Side chain by side chain: a minibinder for a cupin domain

The target is a cupin domain-containing protein from the Terrabacteria group.

Target sequence: MLDELDAVAAAPDHHIVLFEDDRVRVLETLIRPGEETAVHTHVWSGVLYVIGWSACIRTDEHGTVMMDSVRDGVSPAPGTAIAAAPIPPHALRNVGTQDIHLILTEFKT

Starting binder sequence: SEKMKELLKEMIEVAKKAKTAEEFLEEYAKVREKYGEPPPDDELIEGVFEFKEKVGYKKLKFVMTILFKALLFAEEQGEKDEEFDSV

Co-folded model of the target and the binder:
């Protein structure tokens, strides 16, 4: 089930497994200002819980911008839960001044 | 289902109030029985103790609270098609 681009395998500096069984995986993501993740993917749907957010830019595996949080008006409030779809290979760069701190609950279907 | 939402709301309170992994699992089992659900299986029990030993009960408590909130969110979302990119 895991491939080499899975978030835990490919971007271990920014994805920590907090809990995992055969039905769910809970990941903690912490990306400090100026940091950028390695290229990785999230293959399962889930729920993203926002602890902290910062301006960020998502790029695909070729460096093409997929999302720019400021340009696209993406600023989820801390303390909210958001439905999360699988994402193809990408990197996320924190270009703001705050920690990006998220808890992703992935549902293994 | 409305039953599952109420179960999950109680589970969030269990996660917030329990002071040890043992208390958490005991109360978790009681809530599940109240709602006619099977008790935690061995995989869940083992995982809870392994996680507590690795990072401490305080972190376990936080993670379980978030997990139950995520499950409640999913139960409430049912019919909605809002998508947001994960990281």
């Amino acid at each position: 089930m895991l491939d080499e681009l899975d978030a835990v395998a490919a971007a271990p500096d920014h994805h920590i497994v907090l809990f995992e069984d055969d039905r769910v995986r809970v990941l903690e993501t912490l990306i400090r200002p100026g940091e950028e993740t390695a290229v990785h993917t999230h293959v399962w749907s889930g729920v993203l819980y926002v602890i902290g957010w910062s301006a960020c830019i998502r790029t695909d595996e070729h460096g093409t911008v997929m999302m720019d949080s400021v340009r696209d008006g993406v600023s989820p409030a801390p303390g909210t839960a958001i439905a999360a779809a699988p994402i193809p290979p990408h990197a996320l760069r924190n270009v703001g001044t705050q920690d990006i701190h998220l808890i992703l609950t992935e549902f293994k279907t | 289902s409305e039953k599952m939402k109420e179960l999950l709301k109680e589970m969030i309170e269990v996660a917030k109030k329990a002071k040890t992994a043992e208390e958490f699992l005991e109360e978790y089992a009681k809530v599940r029985e109240k709602y006619g659900e099977p008790p935690p299986d061995d995989e869940l029990i083992e995982g809870v103790f392994e996680f507590k030993e690795k990072v401490g009960y305080k972190k376990l408590k936080f993670v379980m609270t978030i997990l139950f909130k995520a499950l409640l969110f999913a139960e409430e979302q049912g019919e909605k098609d809002e998508e947001f990119d994960s990281v």

All structures and outcomes here come from computation, and none was measured in an experiment.

Q: Does the binder's Ser86 to Asn mutant lose affinity for the target?

A: No, predicted affinity is preserved. Ser86, in the binder's tail, makes a backbone hydrogen bond to target Arg58, while Asn finds no lasting partner. Binder Phe62 also loses touch with target Ile103, apparently at little cost. The starting design remains the reference, the best design so far, on which each new mutant is built and judged.

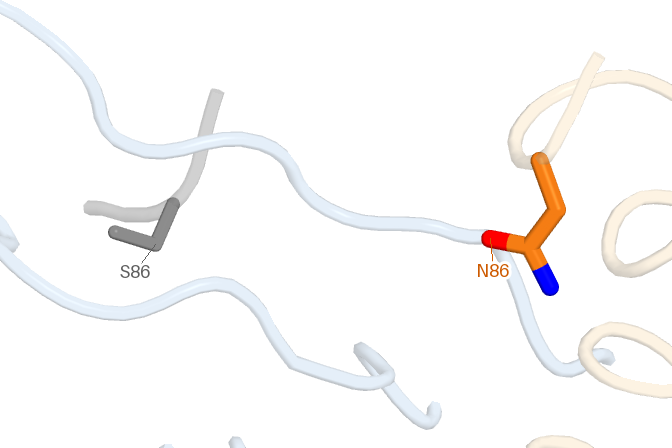
Ser86 to Asn, old side chain gray and new orange, with the old binder laid onto the new pose and no target residue (otherwise blue) close enough to draw. Dashes in these pictures mark polar contacts in a single prediction; the discussion ignores those that don't recur across predictions.

Q: Does Asp41 to Thr push the binder's affinity up or down?

A: Neither direction, the prediction suggests. In this design, neither side chain at this loop position keeps a contact with the target. The reference stays as it is.

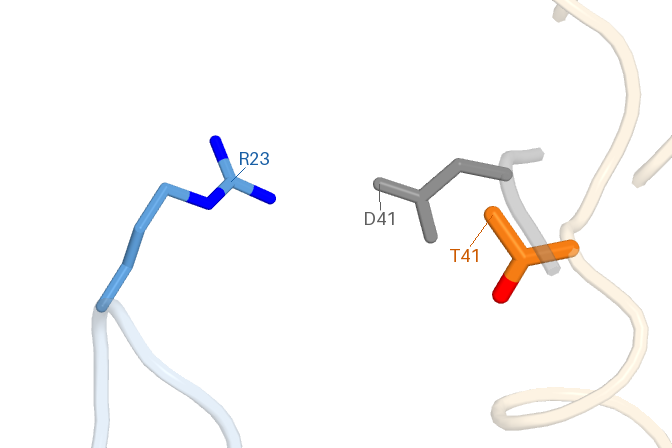
Asp41 to Thr, with target Arg23.

Q: Does the Val63 to Ile mutant hold on to the target more tightly?

A: Seemingly not; its modelled grip stays similar. Val63, on the binder's fourth helix, rests against target Leu18 and Val26. The slightly larger Ile keeps only Leu18, and binder Phe62 parts from target Ile103. The extra carbon is tolerated but not carried forward.

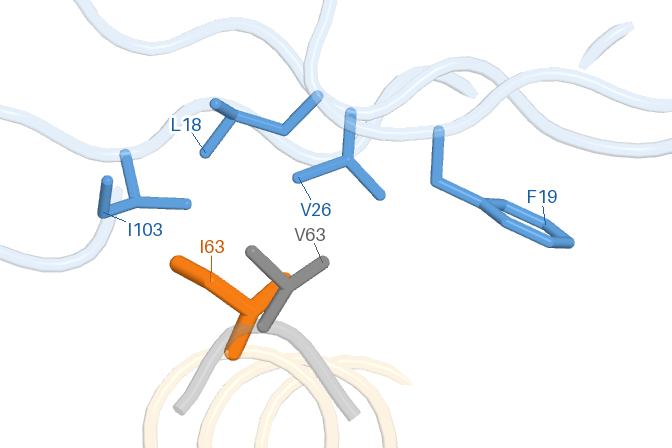
Val63 to Ile, with target Leu18, Phe19, Val26 and Ile103.

Q: Does Leu44 to Phe help or hurt?

A: It helps predicted binding. Leu44, on the binder's third helix, has no consistent contact, whereas Phe reaches target Phe19. The longer, aromatic side chain probably buries more of this hydrophobic strand residue, outweighing a lost contact between binder Phe62 and target Ile103. This mutant becomes the reference.

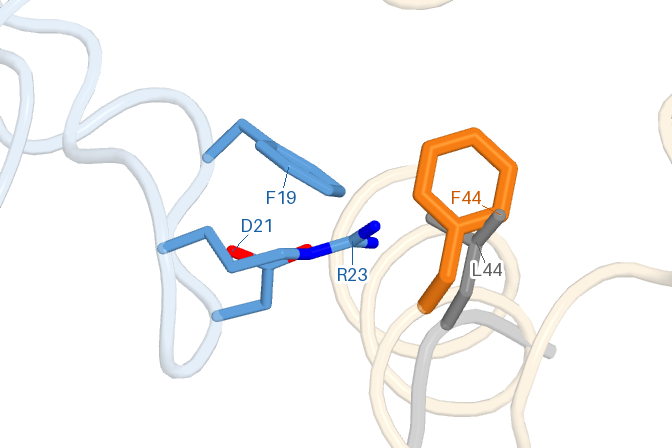
Leu44 to Phe, with target Phe19, Asp21 and Arg23.

Q: Does the Lys59 to Leu mutant lose affinity?

A: Yes, predicted affinity falls steeply. Lys59, on the binder's fourth helix, forms a salt bridge with target Glu28. Leu has no charge to offer, and the mutant cannot be placed reliably on the target, which suggests that the charge pair helps position the helix. Lys59 stays.

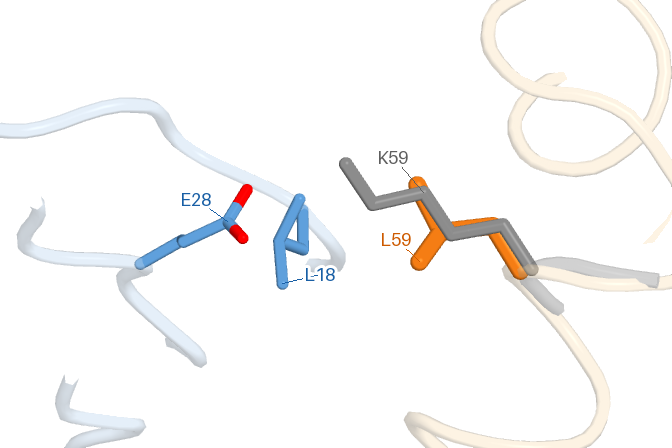
Lys59 to Leu, laid onto the earlier design's pose, with target Leu18 and Glu28.

Q: Would you expect Ile66 to Ser to move affinity up or down?

A: Down, and by a lot in the prediction. Ile66, on the binder's fourth helix, nestles against target Tyr49 and Ile103. With Ser, no dependable binding pose emerges. A small polar group is probably poor cover for these hydrophobic strand residues, and the reference keeps Ile.

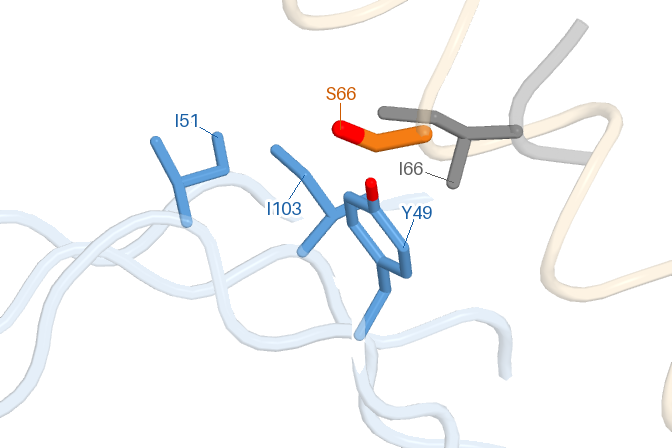
Ile66 to Ser, with target Tyr49, Ile51 and Ile103.

Q: Does the Phe84 to Tyr mutant grip the target more tightly?

A: Seemingly not; the computed grip is much the same. In the reference, Phe84 in the binder's tail touches target Val74 and Ile82 and shares a backbone hydrogen bond with target Ala83. Tyr holds none of these steadily, so they may contribute little. The change is dropped.

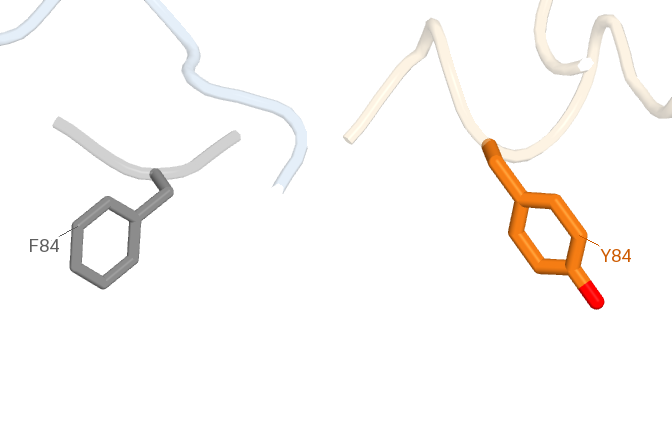
Phe84 to Tyr, with the old binder laid onto the new pose and no target residue near enough to draw.

Q: Does Leu67 to Phe help or hurt?

A: Neither, as modelled. Leu67, on the binder's fourth helix, only grazes target Phe19, Val24, Val26 and Thr105. Phe sits more snugly against the last three, and the contacts do not explain why that brings no gain. Leu67 stays.

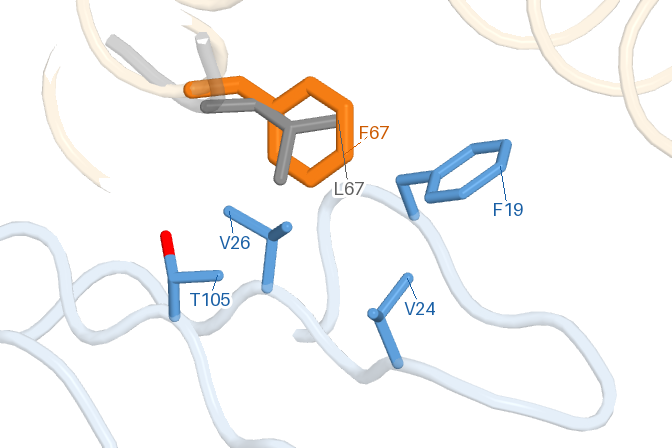
Leu67 to Phe, with target Phe19, Val24, Val26 and Thr105.

Q: With Phe44 now in the binder, does Asp41 to Thr cost affinity?

A: No, it gains predicted affinity. In this reference, binder Asp41 lies near target Asp22, putting like charges together. Thr removes one charge and hydrogen bonds to that same aspartate. The starting design showed no such pairing at position 41, which may be why the change was neutral there. Thr41 joins the reference.

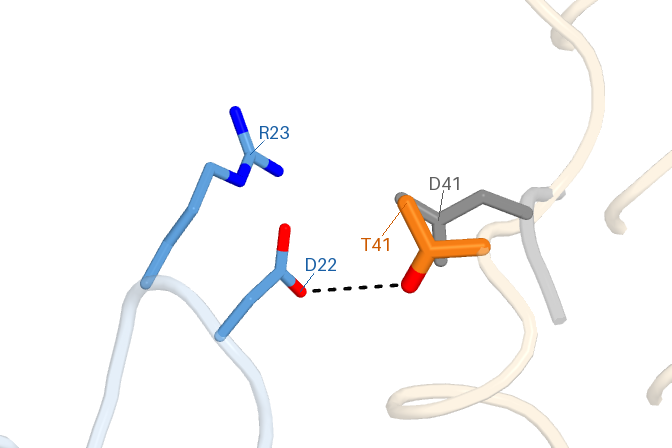
Asp41 to Thr, with target Asp22 and Arg23.

Q: Which way does Val63 to Trp push affinity?

A: Sharply down, according to the prediction. Binder Val63 lies against target Leu18, and with Trp the model finds no trustworthy arrangement of the complex. Since Ile was tolerated, the site probably has room for an extra carbon but not for a double ring. Val63 is retained.

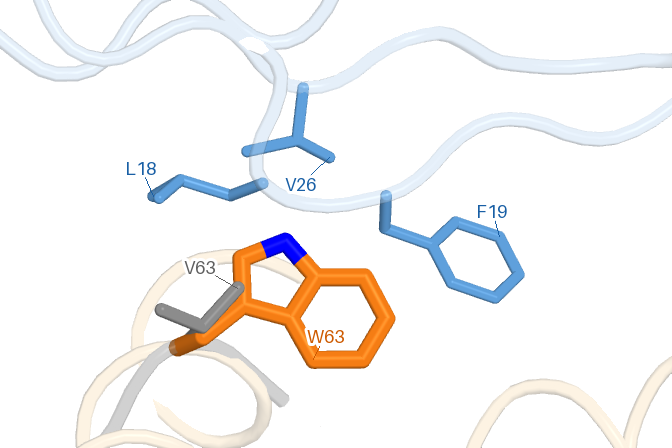
Val63 to Trp, with target Leu18, Phe19 and Val26.

Q: Does the Met64 to Leu mutant hold on more tightly?

A: Seemingly not; its predicted grip loosens. Met64, on the binder's fourth helix, leans on target Phe19, and Leu fails to maintain that contact. Both are hydrophobic, so the reach and flexibility of Met are the likely difference. Met64 stays.

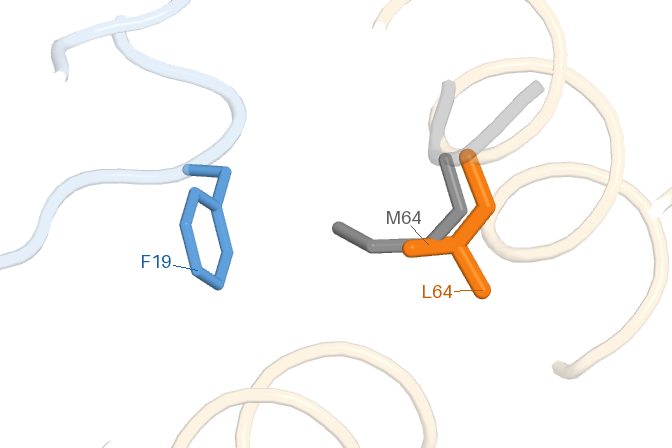
Met64 to Leu, with target Phe19.

Q: Does Lys59 to Ile help or hurt?

A: It hurts predicted binding badly. Ile cannot make the salt bridge to target Glu28, and the binder's placement becomes uncertain. Leu fared the same way, which points to the missing charge more than to the shape of either replacement. The reference keeps Lys59.

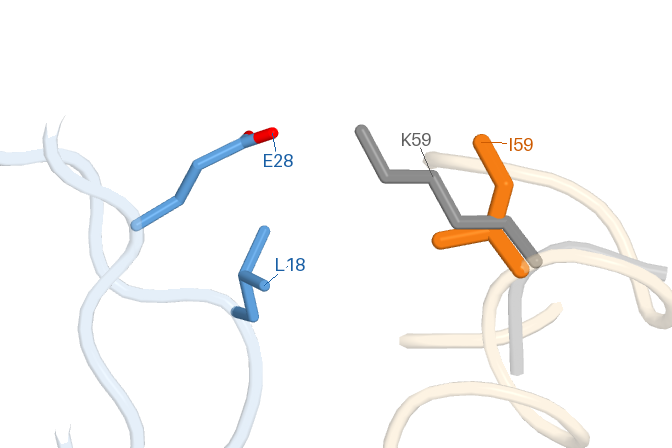
Lys59 to Ile, laid onto the earlier design's pose, with target Leu18 and Glu28.

Q: Does the Phe51 to Leu mutant lose affinity for the target?

A: No, it is predicted to gain affinity. Both side chains meet target Leu18 from the binder's third helix, and in the mutant, binder Phe84 also settles against target Ala83. The smaller Leu may fit more comfortably, though the contacts give no clear explanation. Leu51 is carried forward.

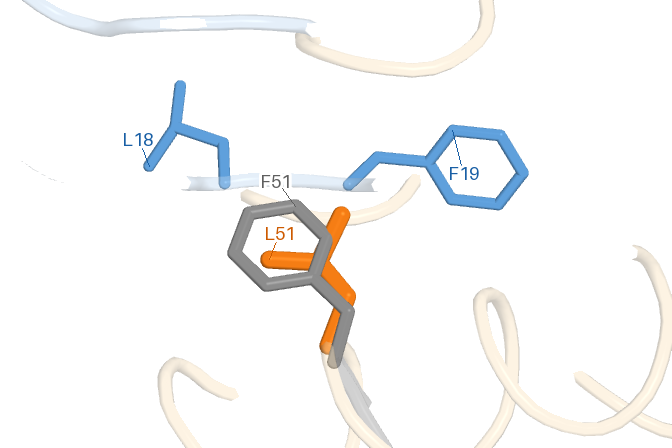
Phe51 to Leu, with target Leu18 and Phe19.

Q: On this reference, do you think Ser86 to Asn sends affinity up or down?

A: Neither direction, it seems from the model. Binder Ser86 now just brushes target Ala85, and Asn makes no persistent contact, so there is probably little to lose. The reference is unchanged.

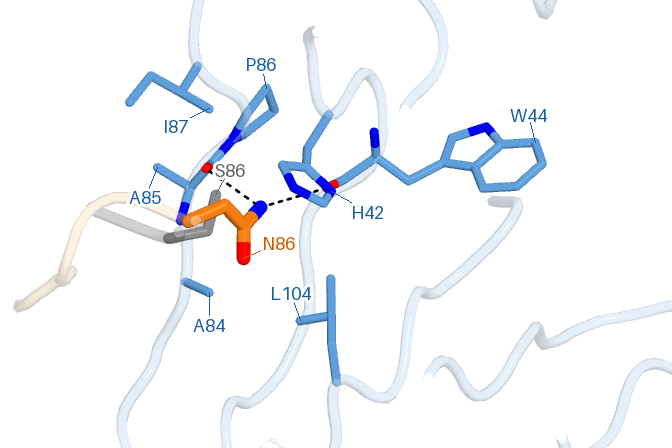
Ser86 to Asn, with target residues including Ala84, Ala85, Pro86 and Ile87.

Q: Does the Val55 to His mutant hold the target more tightly?

A: Seemingly yes, in the prediction. Val55, on the binder's third helix, has no regular partner, but the longer His lies against target Leu18. Binder Lys59 now touches that leucine too, while binder Lys54 gives up a hydrogen bond to the backbone of target Val17. Fuller burial of the leucine plausibly outweighs that loss. His55 enters the reference.

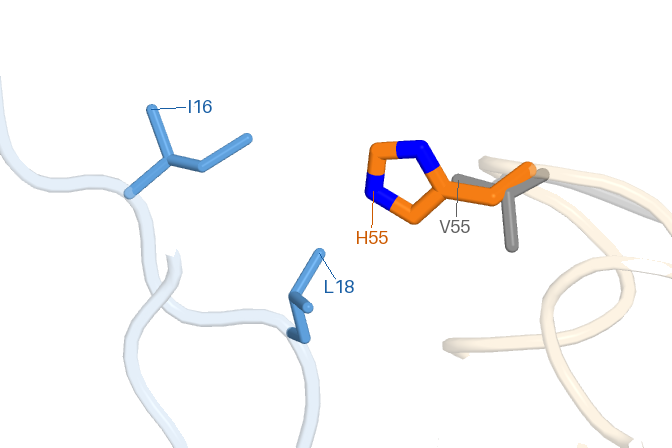
Val55 to His, with target Ile16 and Leu18.

Q: Does Asp85 to Pro help or hurt?

A: Neither, as computed. Asp85, in the binder's tail, skims target Ala85, whereas the nonpolar Pro ring meets target Met67. The new contact brings no evident benefit, and Asp85 stays.

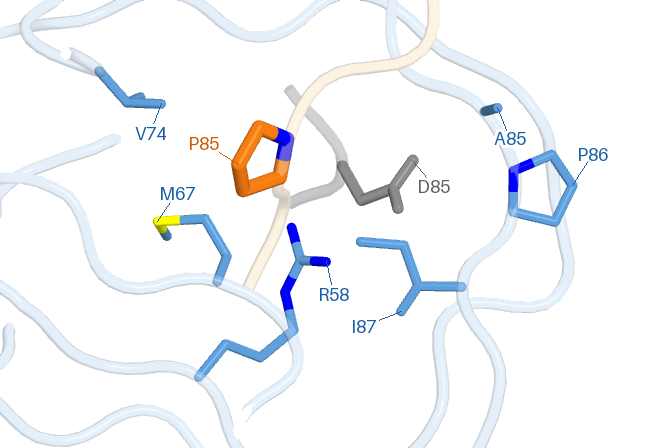
Asp85 to Pro, with target residues including Met67, Ala85 and Ile87.

Q: Does the Phe84 to Ile mutant lose affinity?

A: No, affinity is expected to hold. Binder Phe84 has only glancing contact with target Ala83 and Ala85 here, and Ile has none that lasts. As with Tyr, the position seems to matter little, and the reference stands.

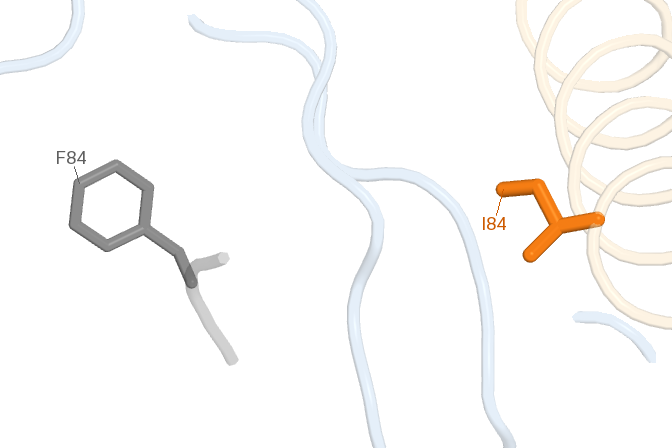
Phe84 to Ile, with the old binder laid onto the new pose and no target residue close enough to show.

The best design overall combines Asp41 to Thr, Leu44 to Phe, Phe51 to Leu and Val55 to His. It ranks far above the start, and its interface is predicted with confidence.

Final binder sequence: SEKMKELLKEMIEVAKKAKTAEEFLEEYAKVREKYGEPPPTDEFIEGVFELKEKHGYKKLKFVMTILFKALLFAEEQGEKDEEFDSV

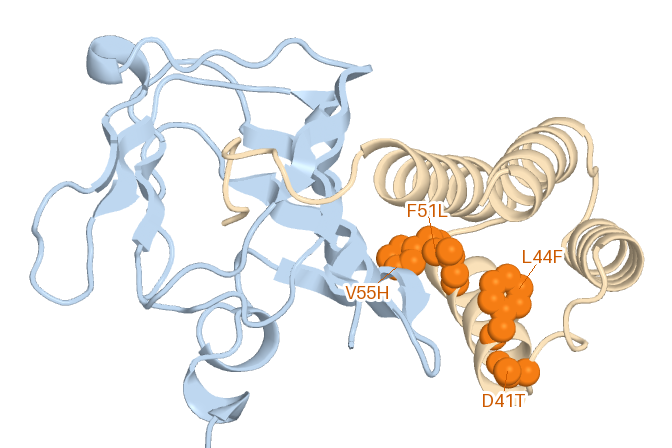
The whole final complex, target pale blue and binder pale orange, with side chains that differ from the start as orange spheres.

So what does this target want from a binder? The predictions favor a hydrophobic helix face laid across its strands, with binder Lys59 supplying a positive charge for target Glu28. Binder position 63 suits a modest branched side chain, Val or Ile, and position 66 a hydrophobic one such as Ile against target Tyr49 and Ile103. Binder Phe62, Ala70, Leu71, Phe73 and Ala74 extend that face in the model, though no mutant tests them.

Around target Leu18, the predictions prefer Leu at binder position 51 and His at 55. Target Phe19 is best served by side chains with reach, namely binder Phe44 and Met64. Beside target Asp22, they favor a neutral hydrogen bonding partner such as binder Thr41.

They argue against swapping the binder's Lys59 for a hydrophobic residue, crowding position 63 with Trp, shortening Met64 to Leu, putting a small polar residue at 66, or leaving an acid at 41 once Phe44 is present. The changes tried in the binder's tail, at positions 84 to 86, make little difference to predicted binding.